The starting design was an antibody Fv that settled into no reliable position on its target, a heme-binding protein from Hyphomicrobiales. All structures and binding outcomes described here were predicted by computation, and none was measured.

Target sequence: MTLTLADANRVIAGAIEKAEQIGARMNIAVCDAGGRLLAFQRMDGAMWAGSFGSQGKAMASAAFGRPSGDLTPRADHPTLRGIAAAEGNHMFYGQGAVPIFRQGVLIGACGVGGGSAQEDEDCARAGVEKL

Starting design: VH: QVQLVQSGAEVKKPGASVKVSCKASGYSLWSKPIHWVRQAPGQGLEWMGRIDPFYNVQKYAPRLQDRVTMTRDTSTSTVYMELSSLRSEDTAVYYCARLDLWLPNYWGQGTTVTVSS VL: DVVMTQSPLSLPVTLGQPASISCKSSQSVYDFFFGQHLNWFQQRPGQSPRRLIYEASSRDSGVPDRFSGSGSGTDFTLKISRVEAEDVGVYYCMQSRQDPPTFGQGTRLEIK

Computed backbone of the complex, before any changes:
């Protein structure tokens, strides 16, 4: 019921495979259900700003148990802004992360940064499919 | 571009099963739950269940959970709803839909299922 | 299950006049994180349903501004400021706060 480092590395490898197929250079982060980082890789040539995006989106996805893109329409609502502030302003409510479930239990999330919003999410999903 | 396309009308006898397909065109539809809603002639809408085709997770309406099964085929981006032990009361139009609180909703065209002896 | 009760069930209206449809839930559909889990749908004769209002009060894309939604918690209202011939159909509220999602019985809007 826990997401292991070995699992996280499999997810990252799958996300990188997808990024290469679409010609994108990405940052990929995997966190556990508590939003704590398990693994991170930045592809050669990816913009380092995507390290914040990938990790922050993964954290948001784990925190709410939903794809981070689902949160975007409400990102400016005082409740969501207040939660991000209380967390320390590391959460990003942008598209590009998806939760990881095992037997219906949230065990983590994968977040990707560096491409378009949809490309980021596609890579995250491709990674999660490797589990 | 983005649409849900359902299989054609079915006529079945009581006791049989029916399996209705719903093909998601457009990449974004496959990543979110697809719901099934039916409507008997002259009646309101009844939620039957949903399937998240990415996580392969189903939730069924309690009244139907003994008779309904929802599956997916990732290679064709198609979800299926199968209803077994059909009765005349199951005569309805069956819709698949992407229902979201904020993001756009999409409805299939509907599939008429007629159950008669 | 959360019971959604609409009133009236039949609503004959003269063209150009306002219409109002009530939807009451047996328990709150409010979520601290995501707001009011209440949507309104219109089903014209012979057509699939379409969403008009999401999150109780937000108008969907392409919906005329004569449609408005209001309410919170357990009491919701759909209003049409001036009914047009194309508004004939059945209107449904739906909650998605608790599984299973449930619809109201529908309100049939007709032109007198």
């Amino acid at each position: 019921m826990t997401l292991t480092l070995a699992d996280a590395n499999r997810v990252i490898a799958g996300a990188i495979e997808k990024a290469e197929q679409i010609g994108a250079r990405m940052n990929i982060a995997v966190c556990d259900a508590g939003g704590r980082l398990l693994a991170f890789q930045r592809m050669d040539g990816a913009m380092w700003a995507g390290s914040f995006g990938s990790q922050g989106k993964a954290m948001a996805s784990a925190a709410f148990g939903r794809p981070s893109g689902d949160l975007t329409p409400r990102a400016d609502h005082p409740t969501l802004r207040g939660i991000a502030a209380a967390e320390g302003n590391h959460m990003f409510y942008g598209q590009g992360a998806v939760p990881i479930f095992r037997q219906g239990v949230l065990i983590g999330a994968c977040g990707v940064g560096g491409g378009s919003a949809q490309e980021d999410e596609d890579c995250a999903r491709a990674g999660v499919e490797k589990l | 571009q983005v649409q849900l396309v359902q299989s054609g009308a079915e006529v079945k006898k009581p006791g049989a099963s029916v399996k209705v397909s719903c093909k998601a065109s457009g990449y974004s539809l496959w990543s979110k739950p697809i719901h099934w809603v039916r409507q008997a002639p002259g009646q309101g809408l009844e939620w039957m269940g949903r399937i998240d085709p990415f996580y392969n997770v189903q939730k069924y309406a309690p009244r139907l959970q003994d008779r309904v099964t929802m599956t997916r085929d990732t290679s064709t981006s198609t979800v299926y709803m199968e209803l077994s032990s059909l009765r005349s009361e199951d005569t309805a139009v069956y819709y698949c839909a992407r229902l979201d609180l904020w993001l756009p909703n999409y409805w299939g065209q509907g599939t008429t299922v007629t159950v008669s002896s | 299950d959360v019971v959604m009760t609409q009133s009236p069930l039949s609503l004959p209206v003269t063209l150009g006049q306002p219409a109002s449809i009530s939807c009451k839930s047996s328990q709150s559909v409010y979520d601290f994180f995501f707001g009011q889990h209440l949507n309104w749908f219109q089903q014209r004769p012979g057509q699939s349903p379409r969403r008009l209002i999401y999150e109780a009060s937000s108008r969907d894309s392409g919906v005329p501004d004569r449609f408005s939604g209001s309410g919170s918690g357990t009491d919701f209202t759909l209003k049409i400021s001036r009914v047009e011939a194309e508004d004939v159909g059945v209107y449904y509220c739906m909650q998605s706060r608790q599984d299973p999602p449930t619809f109201g019985q529908g309100t049939r809007l007709e032109i007198k």

Numbering runs sequentially along each chain, and antibody residues are marked heavy or light. Each variant was built on and compared with the parent, meaning the best design up to that point.

## Variant 1: heavy F54W

Heavy F54W enlarged an aromatic side chain in CDR-H2, whose partners could not be assigned in the unsettled parent. The variant underperformed in silico and was set aside. It too lacked a dependable placement, leaving no contacts to explain the decline.

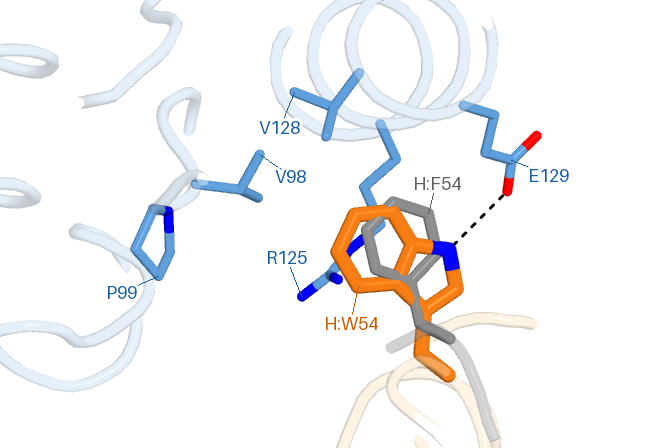
Heavy F54W is shown with the old side chain in gray, the new one in orange, and target V98, P99, R125, V128 and E129 in blue. In every panel, a dashed line is a polar contact in that particular model; the text goes by what most predictions agree on, which may be fewer bonds.

## Variant 2: heavy L103F

In CDR-H3, heavy L103F put a ring in place of a leucine that likewise had no assignable partners. The predicted effect was strongly positive, and this variant became the parent. The antibody now took up a defined position, with heavy F103 against target D70 and P73. A broad, flat ring probably covered the proline better than branched leucine could, helping to anchor the loop.

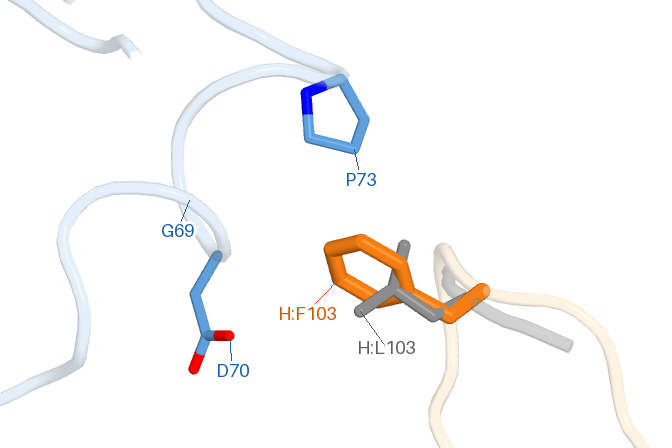
Heavy L103F is shown beside target G69, D70 and P73.

## Variant 3: heavy Y55V

Heavy Y55V shortened a CDR-H2 residue that lay against target P99 and F101 and hydrogen-bonded to the P99 backbone. It underperformed by a wide margin in silico, so tyrosine stayed. The complex no longer had a reliable arrangement, plausibly because valine offered neither the ring nor the hydroxyl that had reached the target backbone.

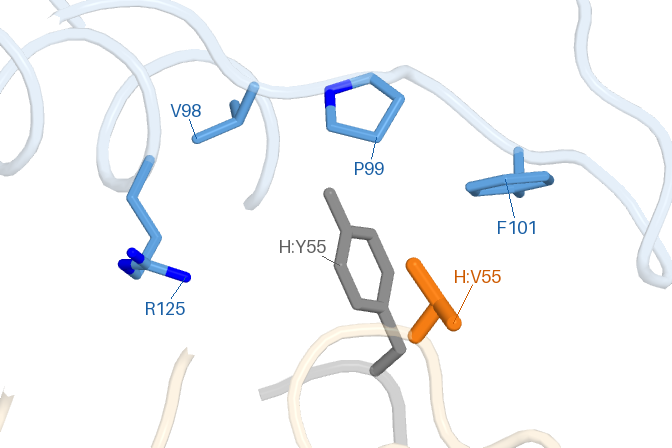
Heavy Y55V appears with target V98, P99, F101 and R125.

## Variant 4: heavy F54L

Heavy F54L removed a ring that, in this parent, rested on target R125, V128 and E129 along a helix. The predicted effect was strongly negative, and the replacement was dropped. The antibody's placement became uncertain. Leucine is also hydrophobic, so the size and flat shape of phenylalanine seemed to matter.

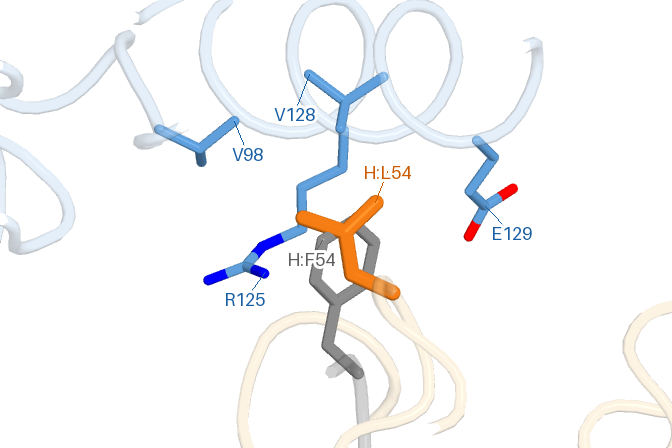
Heavy F54L is drawn near target V98, R125, V128 and E129.

## Variant 5: heavy F103P

With heavy F103P, proline replaced the ring covering target D70 and P73. This variant greatly underperformed the parent in silico and was discarded. Proline made no lasting contact, and heavy Y27 lost its packing against target Q118 and its hydrogen bond to D122. A new hydrogen bond from heavy W102 to the target D70 backbone and a salt bridge between light E55 and target R74 did not compensate. The missing ring was the likely cost, although proline may also have reshaped the loop.

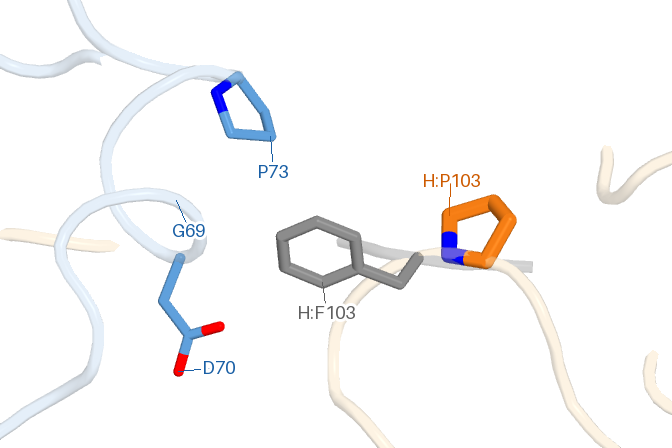
Heavy F103P is seen alongside target G69, D70 and P73.

## Variant 6: light F33W

Light F33W enlarged a CDR-L1 residue that touched target F64 and I83 and hydrogen-bonded through its backbone to target R74. The predicted effect was negative, leaving the parent unchanged. Tryptophan kept those interactions and also reached target T79. Contacts alone did not explain the loss, but the larger ring may have fitted this hydrophobic patch less comfortably.

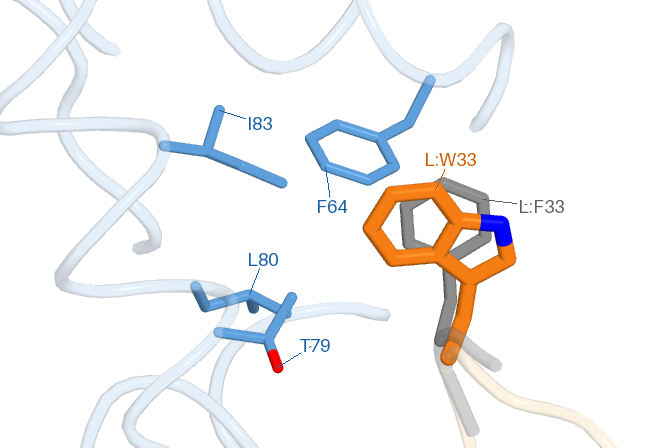
Light F33W is shown with target F64, T79, L80 and I83.

## Variant 7: heavy Y55F

Heavy Y55F removed only the hydroxyl from the tyrosine that touched target P99 and F101 and bonded to the P99 backbone. In silico it underperformed severely and was not kept. No dependable binding position remained. With both valine and phenylalanine faring poorly, the hydroxyl's hydrogen bond looked central to holding the antibody in place.

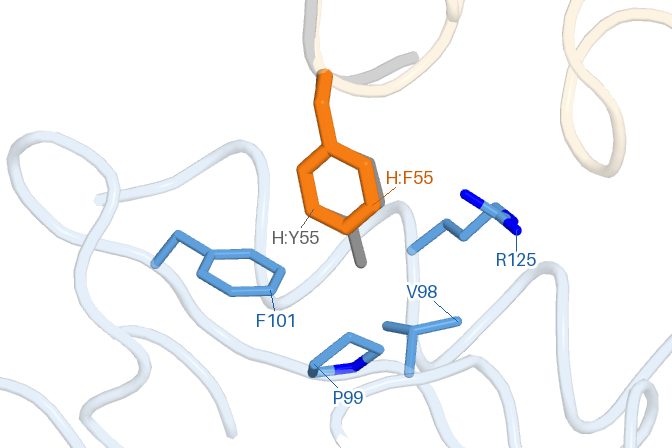
Heavy Y55F, laid onto the parent's pose, appears with target V98, P99, F101 and R125.

## Variant 8: heavy W102Y

Heavy W102Y placed a smaller aromatic residue where CDR-H3 met target P73 and R74. The predicted effect was roughly neutral, and the parent was retained. Tyrosine touched both residues and added a hydrogen bond to target R74, while heavy Y27 lost its hydrogen bond and packing with target D122. Either ring apparently covered this target loop adequately.

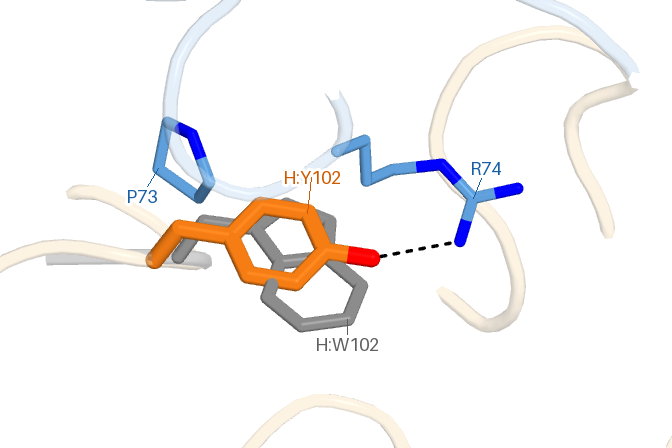
Heavy W102Y is drawn beside target P73 and R74.

## Variant 9: heavy Y27W

In CDR-H1, heavy Y27W replaced a tyrosine that lay against target Q118 and D122 and hydrogen-bonded to both. The variant underperformed in silico and went no further. Tryptophan found no consistent partner, perhaps because its bulky ring system was awkward to accommodate beside this polar stretch of helix.

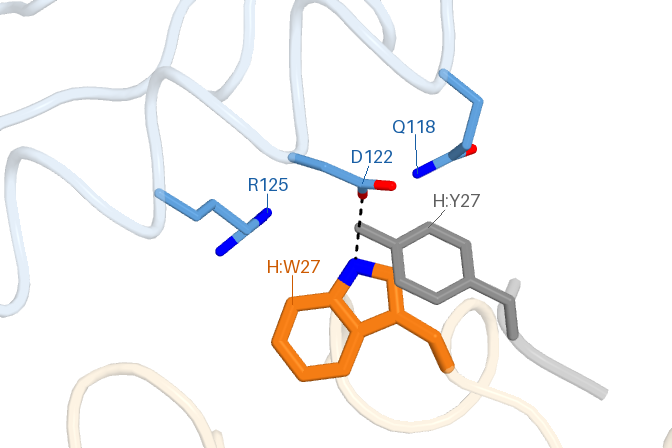
Heavy Y27W appears near target Q118, D122 and R125.

## Variant 10: heavy V57M

Heavy V57M lengthened a CDR-H2 side chain that had made no persistent contact with the target. It outperformed the parent in silico and was carried forward alongside heavy L103F. Methionine reached target F101, already a partner of heavy Y55. Its long, flexible side chain probably extended the hydrophobic contact across a gap that valine could not span.

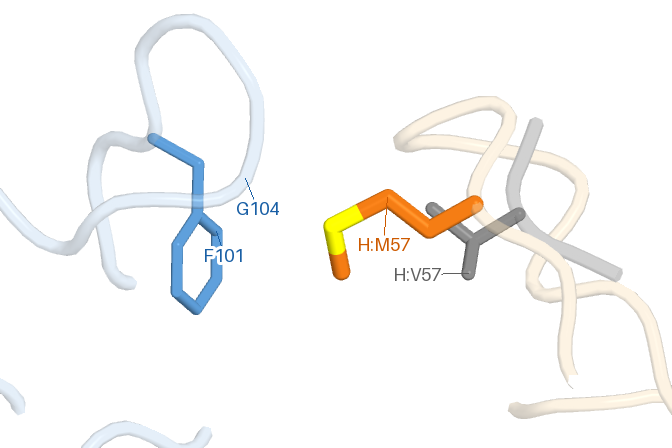
Heavy V57M is shown next to target F101 and G104.

## Variant 11: light F33Y

Light F33Y added a hydroxyl to the ring touching target F64 and I83. The predicted effect was negative, so phenylalanine remained. Tyrosine preserved those contacts and the backbone hydrogen bond to target R74, and added target T79 and L80. As with tryptophan, wider contact brought no benefit. Both replacements added bulk and a polar group, which this largely nonpolar patch may have tolerated poorly.

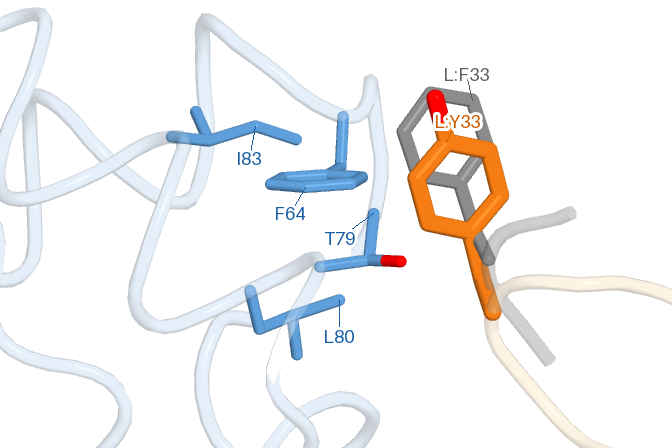
Light F33Y is seen with target F64, T79, L80 and I83.

## Variant 12: heavy W102T

Heavy W102T exchanged the large ring on target P73 and R74 for a small polar side chain. It underperformed in silico and was left behind. Threonine touched only target P73, although light F33 gained contact with target T79 and light E55 formed a salt bridge with target R74. Given that tyrosine had been tolerated, the position seemed to favor a ring broad enough to span both the proline and the arginine.

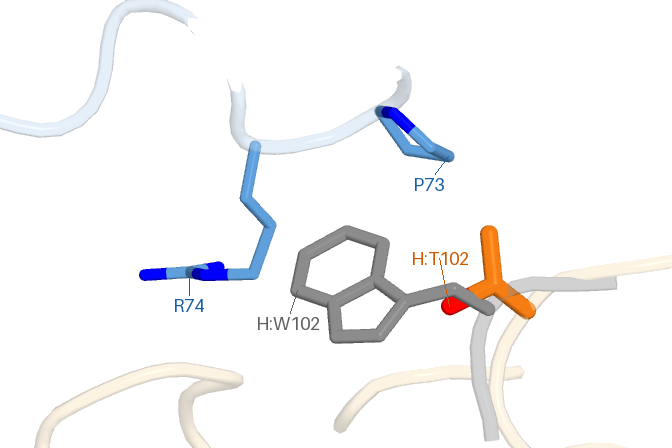
Heavy W102T appears beside target P73 and R74.

## Variant 13: heavy F54M

Heavy F54M substituted a flexible chain for the ring on target R125, V128 and E129. The predicted effect was large and negative, and the parent stood. The antibody lost its defined placement, suggesting that methionine, like leucine, could not reproduce a rigid aromatic face against the helix.

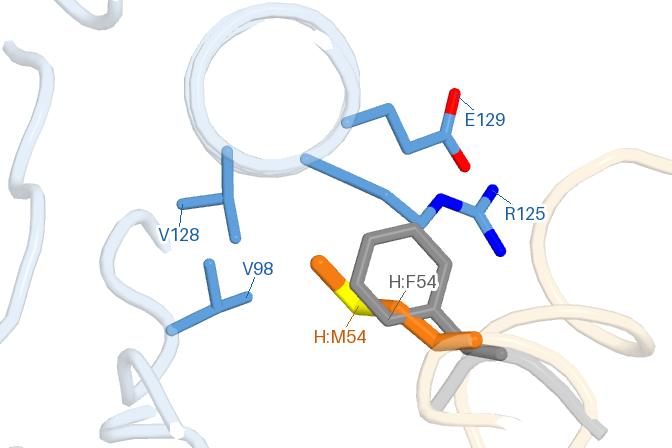
Heavy F54M is drawn with target V98, R125, V128 and E129.

## Variant 14: light F32E

Light F32E put an acidic residue in place of a CDR-L1 phenylalanine that leaned on target T79. This variant outperformed the parent in silico and succeeded it. Glutamate still touched target T79, and its backbone now hydrogen-bonded to target R74. Light F33 gained target T79 and L80, while light F34 lost contact with target R74. No salt bridge to the glutamate appeared, so the benefit may have come from a better seating of the loop.

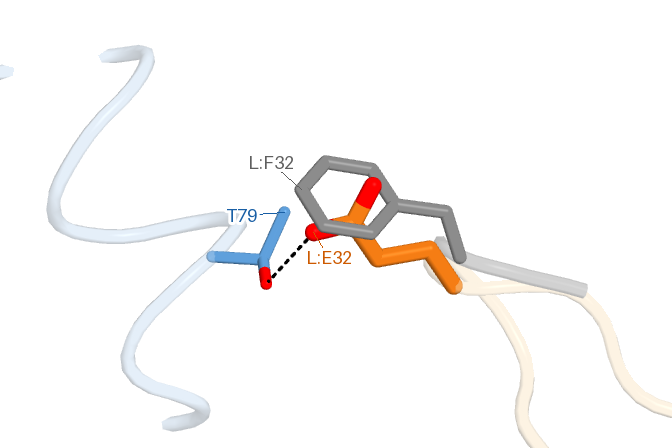
Light F32E is shown next to target T79.

## Variant 15: heavy Y27R

Heavy Y27R introduced a positive charge where the tyrosine, in this parent, merely rested against target D122. Performance in silico was essentially unchanged, and tyrosine was kept. Arginine formed no stable contact despite the nearby aspartate. The tyrosine's contact therefore seemed dispensable, and tryptophan's earlier penalty may have reflected its shape or the different parent.

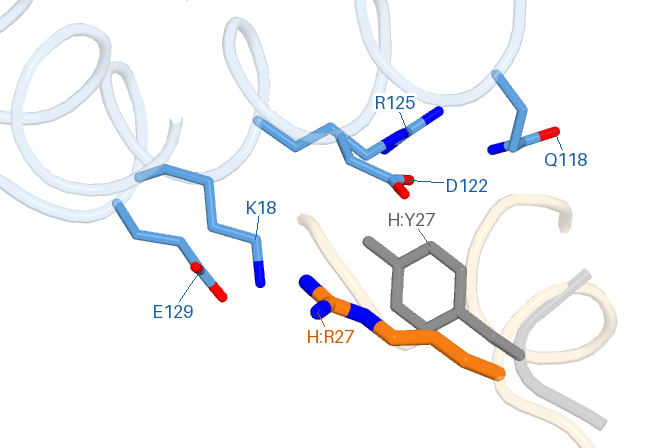
Heavy Y27R appears with target K18, Q118, D122, R125 and E129.

## Variant 16: heavy F54L

Heavy F54L was tried again on the current parent, where the ring still lay across target R125, V128 and E129. The predicted effect was strongly negative, and phenylalanine stayed. This time the complex held a defined arrangement, with leucine touching target V98, R125 and E129. Contact with target V128 disappeared, as did the hydrogen bond from the heavy S31 backbone to target R125. The ring may thus have both covered the valine and helped position the arginine.

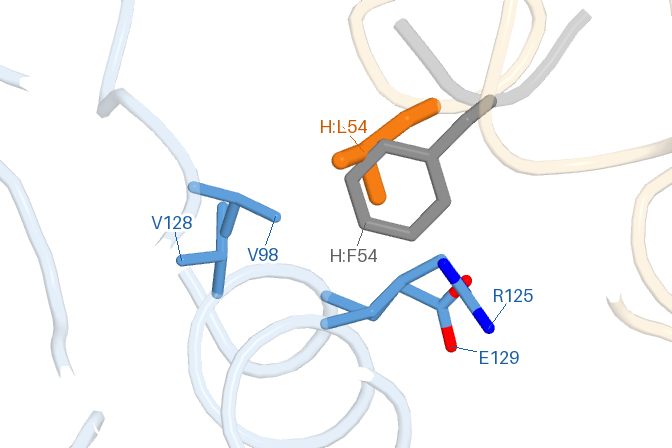
Heavy F54L is seen beside target V98, R125, V128 and E129.

## The final design and what the target favored

The best design was variant 14, combining heavy V57M/L103F with light F32E. It far outperformed the starting design in silico, and its interface was predicted with confidence.

Final design: VH: QVQLVQSGAEVKKPGASVKVSCKASGYSLWSKPIHWVRQAPGQGLEWMGRIDPFYNMQKYAPRLQDRVTMTRDTSTSTVYMELSSLRSEDTAVYYCARLDLWFPNYWGQGTTVTVSS VL: DVVMTQSPLSLPVTLGQPASISCKSSQSVYDEFFGQHLNWFQQRPGQSPRRLIYEASSRDSGVPDRFSGSGSGTDFTLKISRVEAEDVGVYYCMQSRQDPPTFGQGTRLEIK

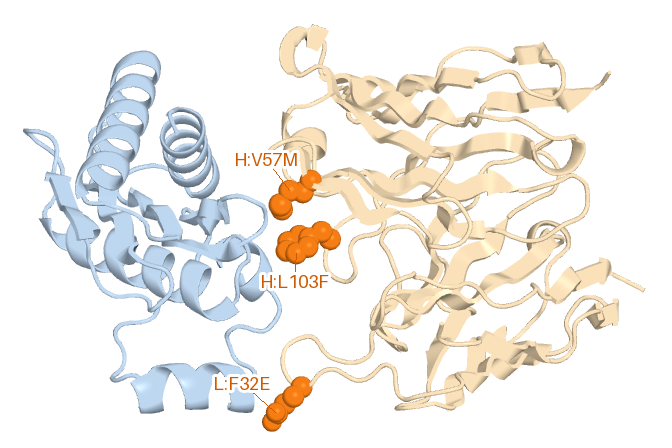
The whole final complex is shown with the target in pale blue, the antibody in pale orange, and side chains that differ from the start as orange spheres.

The predictions favored an interface anchored by heavy-chain aromatics: F54 on the target helix at R125, V128 and E129; Y55, with its hydroxyl, at the target P99 backbone; and F103 over target D70 and P73. They also preferred tryptophan or tyrosine at heavy 102 against target P73 and R74, and the reach of methionine at heavy 57 toward target F101.

On the light chain, they favored phenylalanine at 33 against target F64, T79, L80 and I83, and glutamate over phenylalanine at 32, with both backbones bonding to target R74. The modelled interface also included a salt bridge from heavy K32 to target D70, and light F34 against target R66 and L71, although neither position was varied.

The predictions argued most strongly against removing the ring at heavy 54 or 103, or the hydroxyl at heavy 55. They also disfavored a small residue at heavy 102 and larger rings at heavy 27, heavy 54 and light 33. Against this target, a side chain's fit appeared to matter more than how many residues it touched.